# Nanobody interface with a stress-response A/B barrel protein

A helix lysine, held between aspartates of the nanobody's CDR3, marks this site on the stress-response A/B barrel domain-containing protein from leotiomyceta. All structures and binding effects described here are computed, and none is a laboratory measurement.

Target sequence: MPITRVTLFKVPEEEHRQQLLAMYKTMAQDALKDGKPYIRSVRAGSTFDDQRRQGYTLAVVSEFDSVDDMNYYDNDCKAHANLKVVAKNVHQGVMMTFFESVTN

Starting nanobody: QVQLQESGGGLVQPGGSLRLSCAASGSIRGINFNGWYRQAPGKQRELVAAILNRGYTYYADSVKGRFTISRDNAKNTVYLQMNSLKPEDTAVYYCTADPNGSYYDYWGQGTQVTVSS

Co-folded model of the target and the binder:
């Protein structure tokens, strides 16, 4: 079943946000499982300055064919590991959740 | 929860070598990212090396070719072999573990490495 994943980062420095966004821009192409792209889609951007964002300055919505593919993304994917190296140096907080959509 | 214990730090002359060890215990199932960070006085903490379950490694440019990260899954221990040490490698070194790819790291207490003639 398809999985929708939402990831929010607190990244206060603009330069760091641009670095992460550049990696996300090509993530669906760069992330490979058995030599093939496996992520359905990745949408990422800087959040608008709105008090309700509560410091979450970067948002990512990604879609996977299954929980197994998302687990591969988290545990085995080299492209994601490279992104995590950058993220761990620059973020001040992360929220992530994932779900099966009840909508089409 | 995961407990990490570093060892192997100390004083060494420039050009020398040290091997740091990081033993993991507790709820260690699913650890798939291990890292070594360092922090020198007055400097920001930096990621020096990292290793994933499938053997992919990362190294900071300042240590490429001199440092090697490895993992012994039977002992739940991660190593950092540091060769050709320079005074600028002087720092407290911390090992980390990221179970299940959560962006959340468990941290050890740190071990001091001093490179001085």
């Amino acid at each position: 079943m398809p999985i929708t994943r939402v990831t929010l980062f607190k990244v206060p420095e603009e330069e760091h946000r641009q670095q992460l966004l550049a990696m996300y821009k090509t993530m669906a192409q760069d992330a490979l499982k058995d030599g093939k792209p496996y992520i359905r889609s990745v949408r990422a951007g800087s959040t608008f300055d709105d008090q309700r964002r509560q410091g979450y300055t970067l948002a990512v919505v990604s879609e996977f064919d299954s929980v197994d593919d998302m687990n591969y993304y988290d545990n085995d994917c080299k492209a994601h590991a490279n992104l995590k190296v950058v993220a761990k140096n620059v973020h001040q907080g992360v929220m992530m959740t994932f779900f099966e959509s009840v909508t089409n | 929860q995961v407990q990490l214990q570093e060892s192997g730090g100390g004083l060494v002359q420039p050009g020398g070598s040290l091997r740091l060890s990081c033993a993991a215990s507790g709820s260690i199932r699913g650890i798939n990212f291990n890292g070594w960070y360092r922090q020198a006085p007055g400097k920001q903490r930096e990621l020096v090396a990292a290793i994933l379950n499938r053997g992919y490694t990362y190294y900071a440019d300042s240590v490429k070719g001199r440092f090697t990260i490895s993992r012994d899954n039977a002992k739940n221990t991660v190593y950092l072999q540091m060769n050709s040490l320079k005074p600028e490698d002087t720092a407290v070194y911390y090992c980390t573990a990221d179970p299940n790819g959560s962006y959340y790291d468990y941290w050890g207490q740190g071990t001091q490495v001093t490179v001085s003639s």

Numbering runs sequentially along each chain and follows no antibody scheme. Each round makes one substitution in the working design, the best nanobody so far.

## CDR contacts with the target's helices and strands

Round 1 is Tyr56Phe, and modelled binding moves neither up nor down. Either ring at this CDR2 position rests against target Lys78, so the hydroxyl seems to add little in this pose. The working design keeps Tyr56.

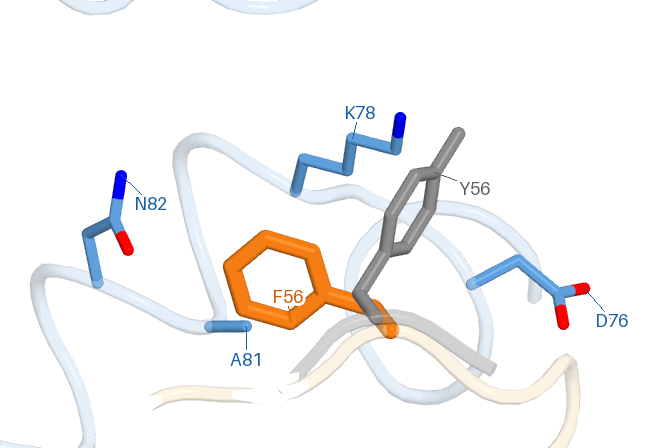
Tyr56Phe, with the old side chain in gray, the new one in orange, and target Asp76, Lys78, Ala81 and Asn82 in blue. Dashes in these pictures mark polar contacts in a single prediction; the discussion ignores those that don't recur across predictions.

Round 2 brings Tyr103Arg, and the nanobody is predicted to bind less readily. In CDR3, Tyr103 lies against target Thr7, Phe9, His80, Lys84 and Val94, and hydrogen-bonds to His80. The arginine variant has no reliable pose, but a charge plausibly suits this partly hydrophobic pocket between helix and strands poorly.

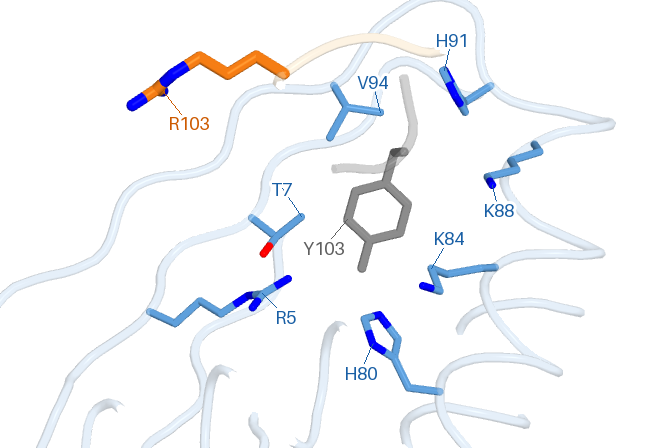
Tyr103Arg laid onto the earlier design's pose, with target Arg5, Thr7, His80, Lys84 and Val94.

In round 3, the computed effect of Asn32Asp is neutral. This CDR1 residue trades packing and a hydrogen bond with target Asn75 for a salt bridge to target Lys84. The changes may offset each other, and Asn32 stays.

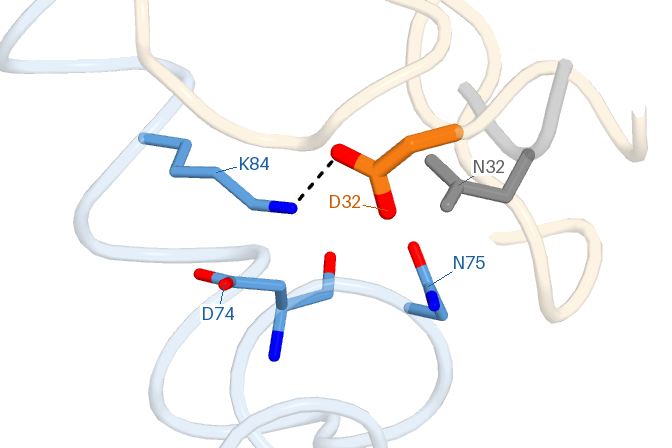
Asn32Asp with target Asp74, Asn75 and Lys84.

Round 4, Tyr103Lys, gives a predicted loss of affinity. The model cannot place this variant with confidence. A flexible, charged chain is probably a poor replacement for a ring against target Phe9 and Val94.

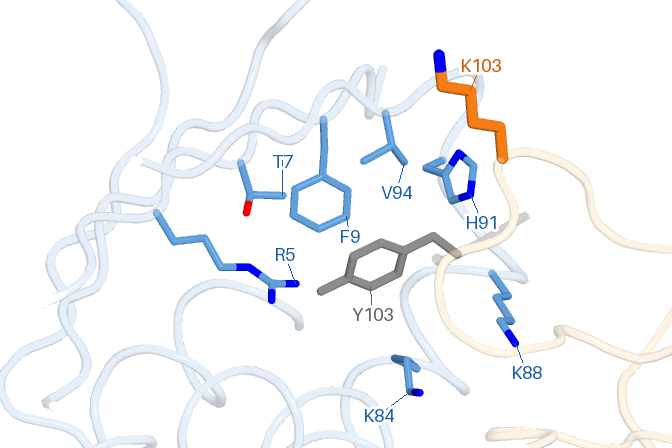
Tyr103Lys laid onto the earlier design's pose, with target Thr7, Phe9, Lys84 and Val94.

In round 5, Asp98Tyr is expected to loosen binding. Asp98 in CDR3 forms a salt bridge with target Lys88, which a neutral tyrosine cannot do. The variant's pose is uncertain, so either lost charge or added bulk could be responsible.

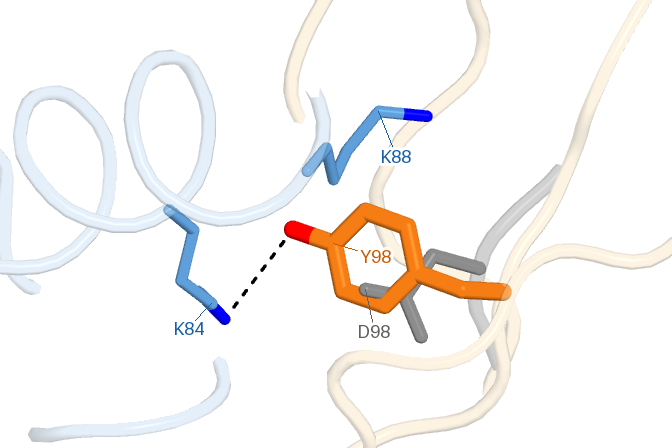
Asp98Tyr with target Lys84 and Lys88.

After Arg54Gly in round 6, modelled binding stays about level. Arg54 in CDR2 packs and forms a salt bridge with target Asp76, whereas glycine makes no lasting contact. That ion pair appears to contribute little, but with no gain the working design retains arginine.

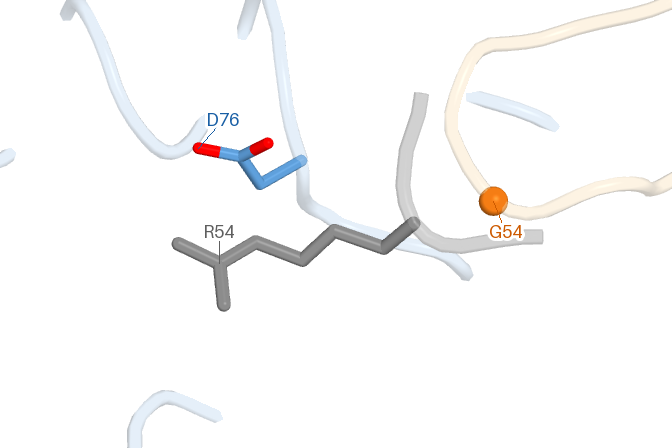
Arg54Gly with target Asp76.

With Tyr103Asp in round 7, the nanobody is predicted to bind less readily. No dependable pose emerges to compare with the tyrosine's pocket contacts. Both signs of charge now fare poorly here, which suggests that the pocket needs the ring's broad, uncharged surface.

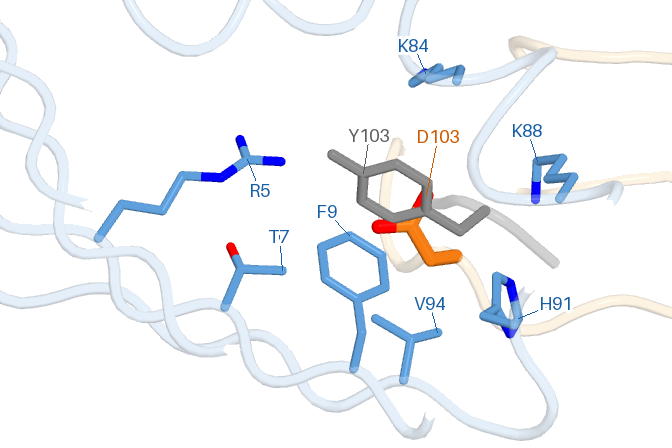
Tyr103Asp with target Arg5, Thr7, Phe9, Lys84 and Val94.

In round 8, the computed effect of Asn32Leu is neutral. Leucine still touches target Asn75 but cannot hydrogen-bond to it through its side chain, while binder Tyr56 gains a hydrogen bond to target Asn82, perhaps in compensation. The working design is still the starting sequence.

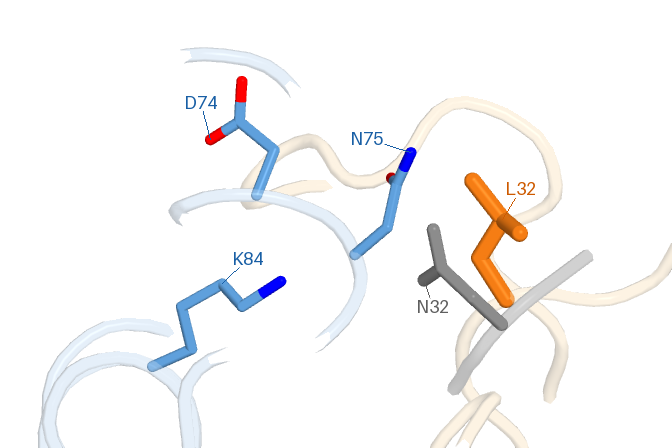
Asn32Leu with target Asp74, Asn75 and Lys84.

## CDR3 around target Lys84 and Lys88

Round 9, Tyr103Trp, gives a predicted gain in affinity and is carried forward. Tryptophan keeps the contacts with target Phe9, Lys84 and Val94, gives up Thr7 and His80, and reaches Leu83, Ala87 and Lys88. The larger ring probably fills the helix side of the pocket more fully, consistent with the poor showing of charged replacements.

Elsewhere, binder Asn32 exchanges its packing against target Asn75 for hydrogen bonds to Lys84 and the Asp74 backbone. Binder Tyr37 gains a hydrogen bond to the backbone of target Lys88.

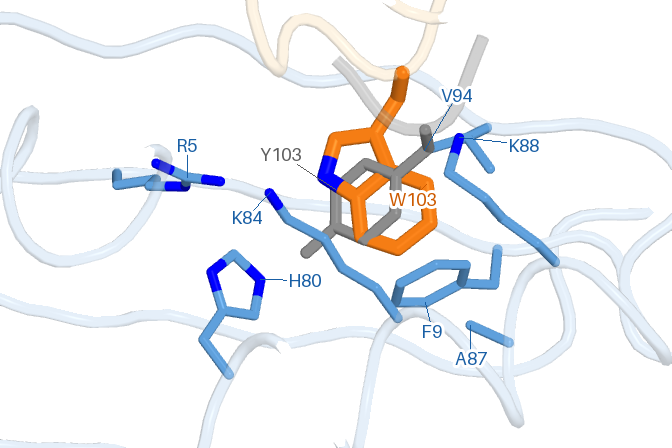
Tyr103Trp with target Phe9, His80, Lys84, Ala87, Lys88 and Val94.

In round 10, Asp98Glu is expected to tighten binding, and it joins the working design. Aspartate pairs with target Lys88 alone, while glutamate bridges to Lys84 as well. The extra methylene likely supplies reach while preserving the charge that tyrosine lacks.

Binder Phe33 and Trp103 gain packing against target Val85 and His91, respectively. The hydrogen bonds from binder Asn32 to target Lys84 and from binder Tyr37 to target Lys88 disappear, as does the contact of binder Leu47 with target Asn89.

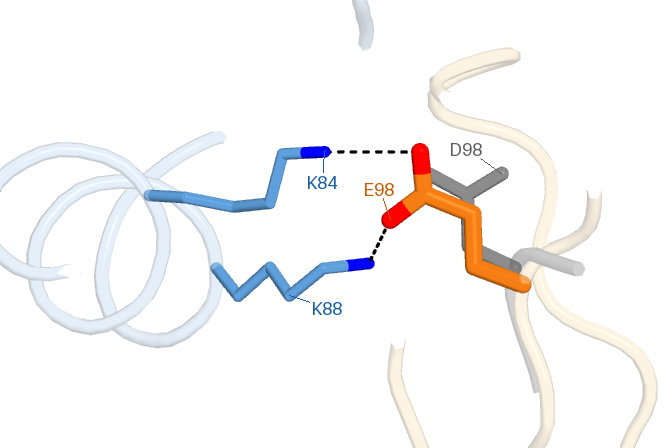
Asp98Glu with target Lys84 and Lys88.

After Gly101Pro in round 11, modelled binding moves downward. Glycine only grazes target Asp74, Lys84 and Met96, and proline just brushes Met96. Binder Phe33 and Leu47 come off target Val85, and binder Trp103 leaves target His91. New contacts from binder Leu47 to target Asn89 and binder Asn53 to target Asn75 apparently do not compensate. Proline's restricted backbone may reshape CDR3, and Gly101 stays.

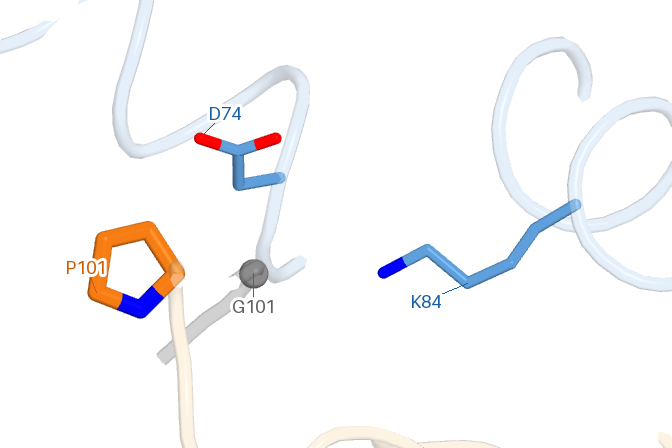
Gly101Pro with target Asp74 and Lys84.

## CDR2 along the helix face

Round 12 brings Tyr58Ile, and the nanobody is predicted to bind more readily, so the substitution is kept. Tyrosine meets only target Val85, while isoleucine also covers Ala81 and Asn82. A compact, branched side chain may sit more snugly on this helix.

Binder Phe33 gains target Ala81 and loses Lys88. Binder Tyr37 now touches target Asn89 and hydrogen-bonds to the Val85 backbone. Hydrogen bonds are lost between binder Asn32 and the target Asp74 backbone, and between the binder Leu47 backbone and target Asn89.

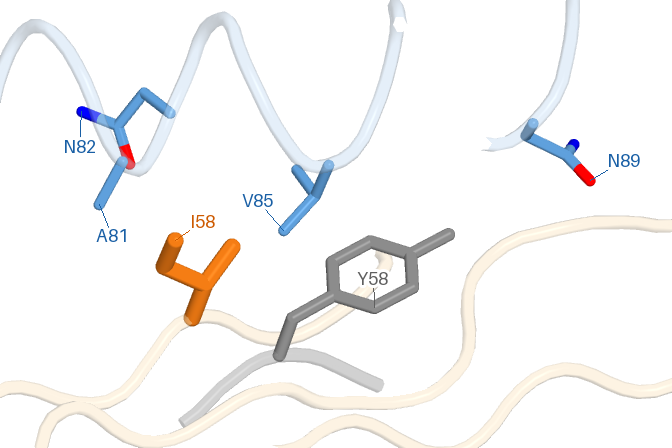
Tyr58Ile with target Ala81, Asn82, Val85 and Asn89.

Round 13, Tyr56Trp, gives a large predicted loss of affinity. By now Tyr56 lies across target Lys78, Ala81 and Asn82 and hydrogen-bonds to Asn82, whereas tryptophan retains only Lys78. Binder Tyr37 also loses its hold on target Val85 and Asn89. Since phenylalanine is tolerated in the starting design, the indole's bulk is a likely cause, though the hydroxyl may matter more in the present pose.

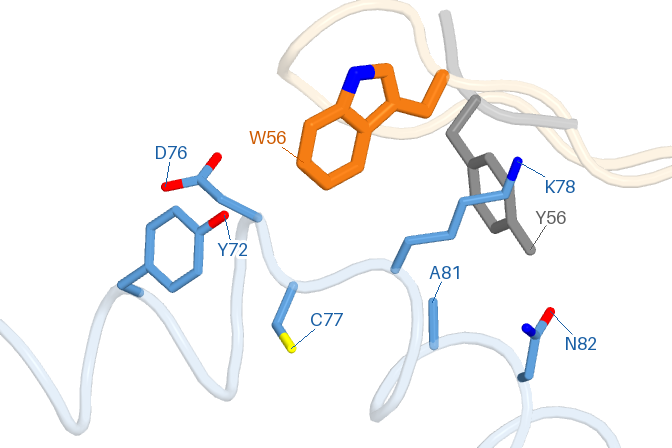
Tyr56Trp with target Asp76, Lys78, Ala81 and Asn82.

In round 14, Arg54Tyr is expected to preserve binding. The salt bridge to target Asp76 gives way to a hydrogen bond with its backbone and packing against Asp76 and Lys78. Together with the glycine result, this suggests a permissive position. Arg54 remains.

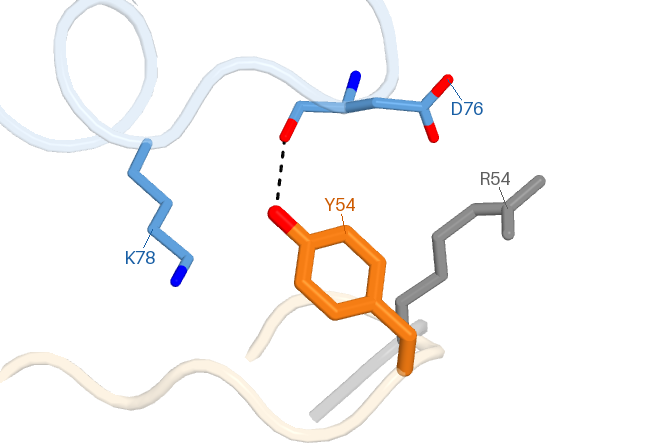
Arg54Tyr with target Asp76 and Lys78.

## CDR3 and CDR1 at the rim

After Ser102Gly in round 15, modelled binding falls sharply. Serine only skims target Lys88 and glycine has no stable contact, so direct contacts do not explain the size of the drop. Binder Phe33 loses target Ala81 and binder Ile58 loses target Val85, possibly because a more flexible CDR3 shifts the whole nanobody. Ser102 stays.

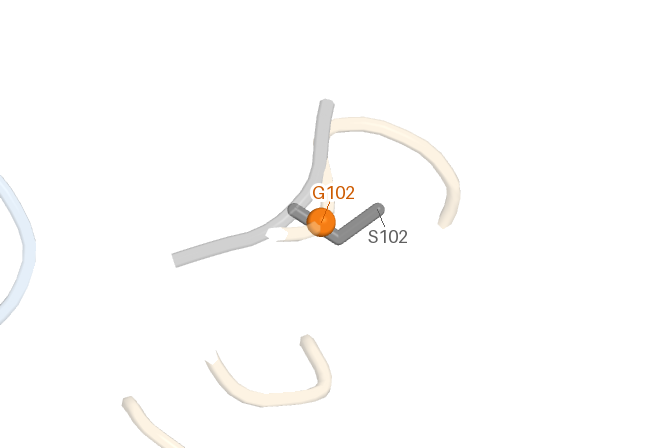
Ser102Gly, with no target residue near enough to be drawn.

Round 16 returns to Asn32Leu, and the nanobody is now predicted to bind far less readily. Both side chains touch target Asn75, so the local contact offers no explanation. Farther off, binder Phe33 loses target Lys84 and Val85, and binder Tyr37 loses its hydrogen bond to the target Val85 backbone. The same substitution is neutral in round 8, so its effect appears to depend on the rest of the interface.

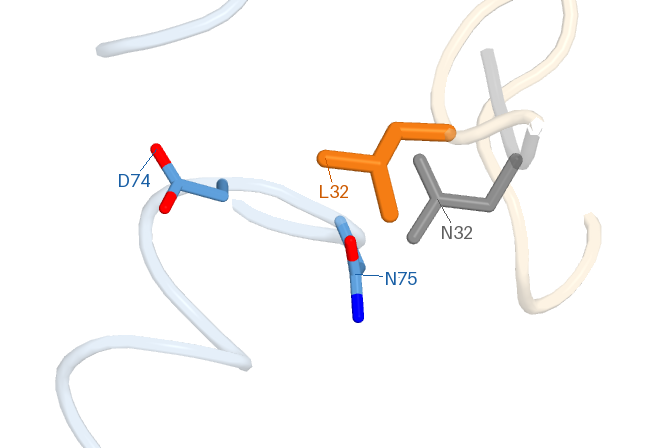
Asn32Leu, with the old binder laid onto the new pose beside target Asp74 and Asn75.

## The whole interface

The best design carries Tyr58Ile, Asp98Glu and Tyr103Trp. It is predicted to bind far better than the starting nanobody, and its interface is modelled with confidence.

Final nanobody: QVQLQESGGGLVQPGGSLRLSCAASGSIRGINFNGWYRQAPGKQRELVAAILNRGYTIYADSVKGRFTISRDNAKNTVYLQMNSLKPEDTAVYYCTAEPNGSWYDYWGQGTQVTVSS

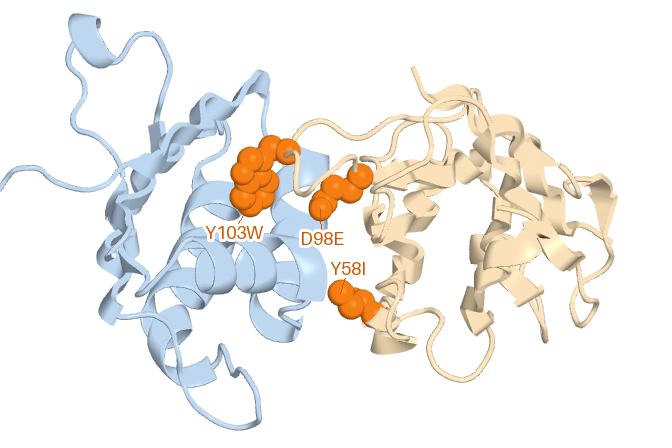
The final complex, with the target in pale blue, the binder in pale orange, and side chains that differ from the start as orange spheres.

The predictions favor a large aromatic at binder position 103, with tryptophan settling among target Phe9, His80, Leu83, Lys84, Ala87 and Val94. At binder position 98 they favor an acid long enough to reach target Lys84 and Lys88, while binder Asp105 also pairs with that second lysine. The target helix face of Ala81, Asn82 and Val85 is best matched by a branched aliphatic at binder position 58 and a tyrosine-sized ring at 56. Binder Phe33 and Tyr37 are never substituted, but lost helix contacts at one or both accompany every large predicted drop.

Binder position 54 tolerates very different side chains. Elsewhere in the nanobody, the predictions argue against charge at 103, tyrosine at 98, tryptophan at 56, proline at 101 and glycine at 102. Once the three retained substitutions are in place, they also favor keeping asparagine over leucine at 32.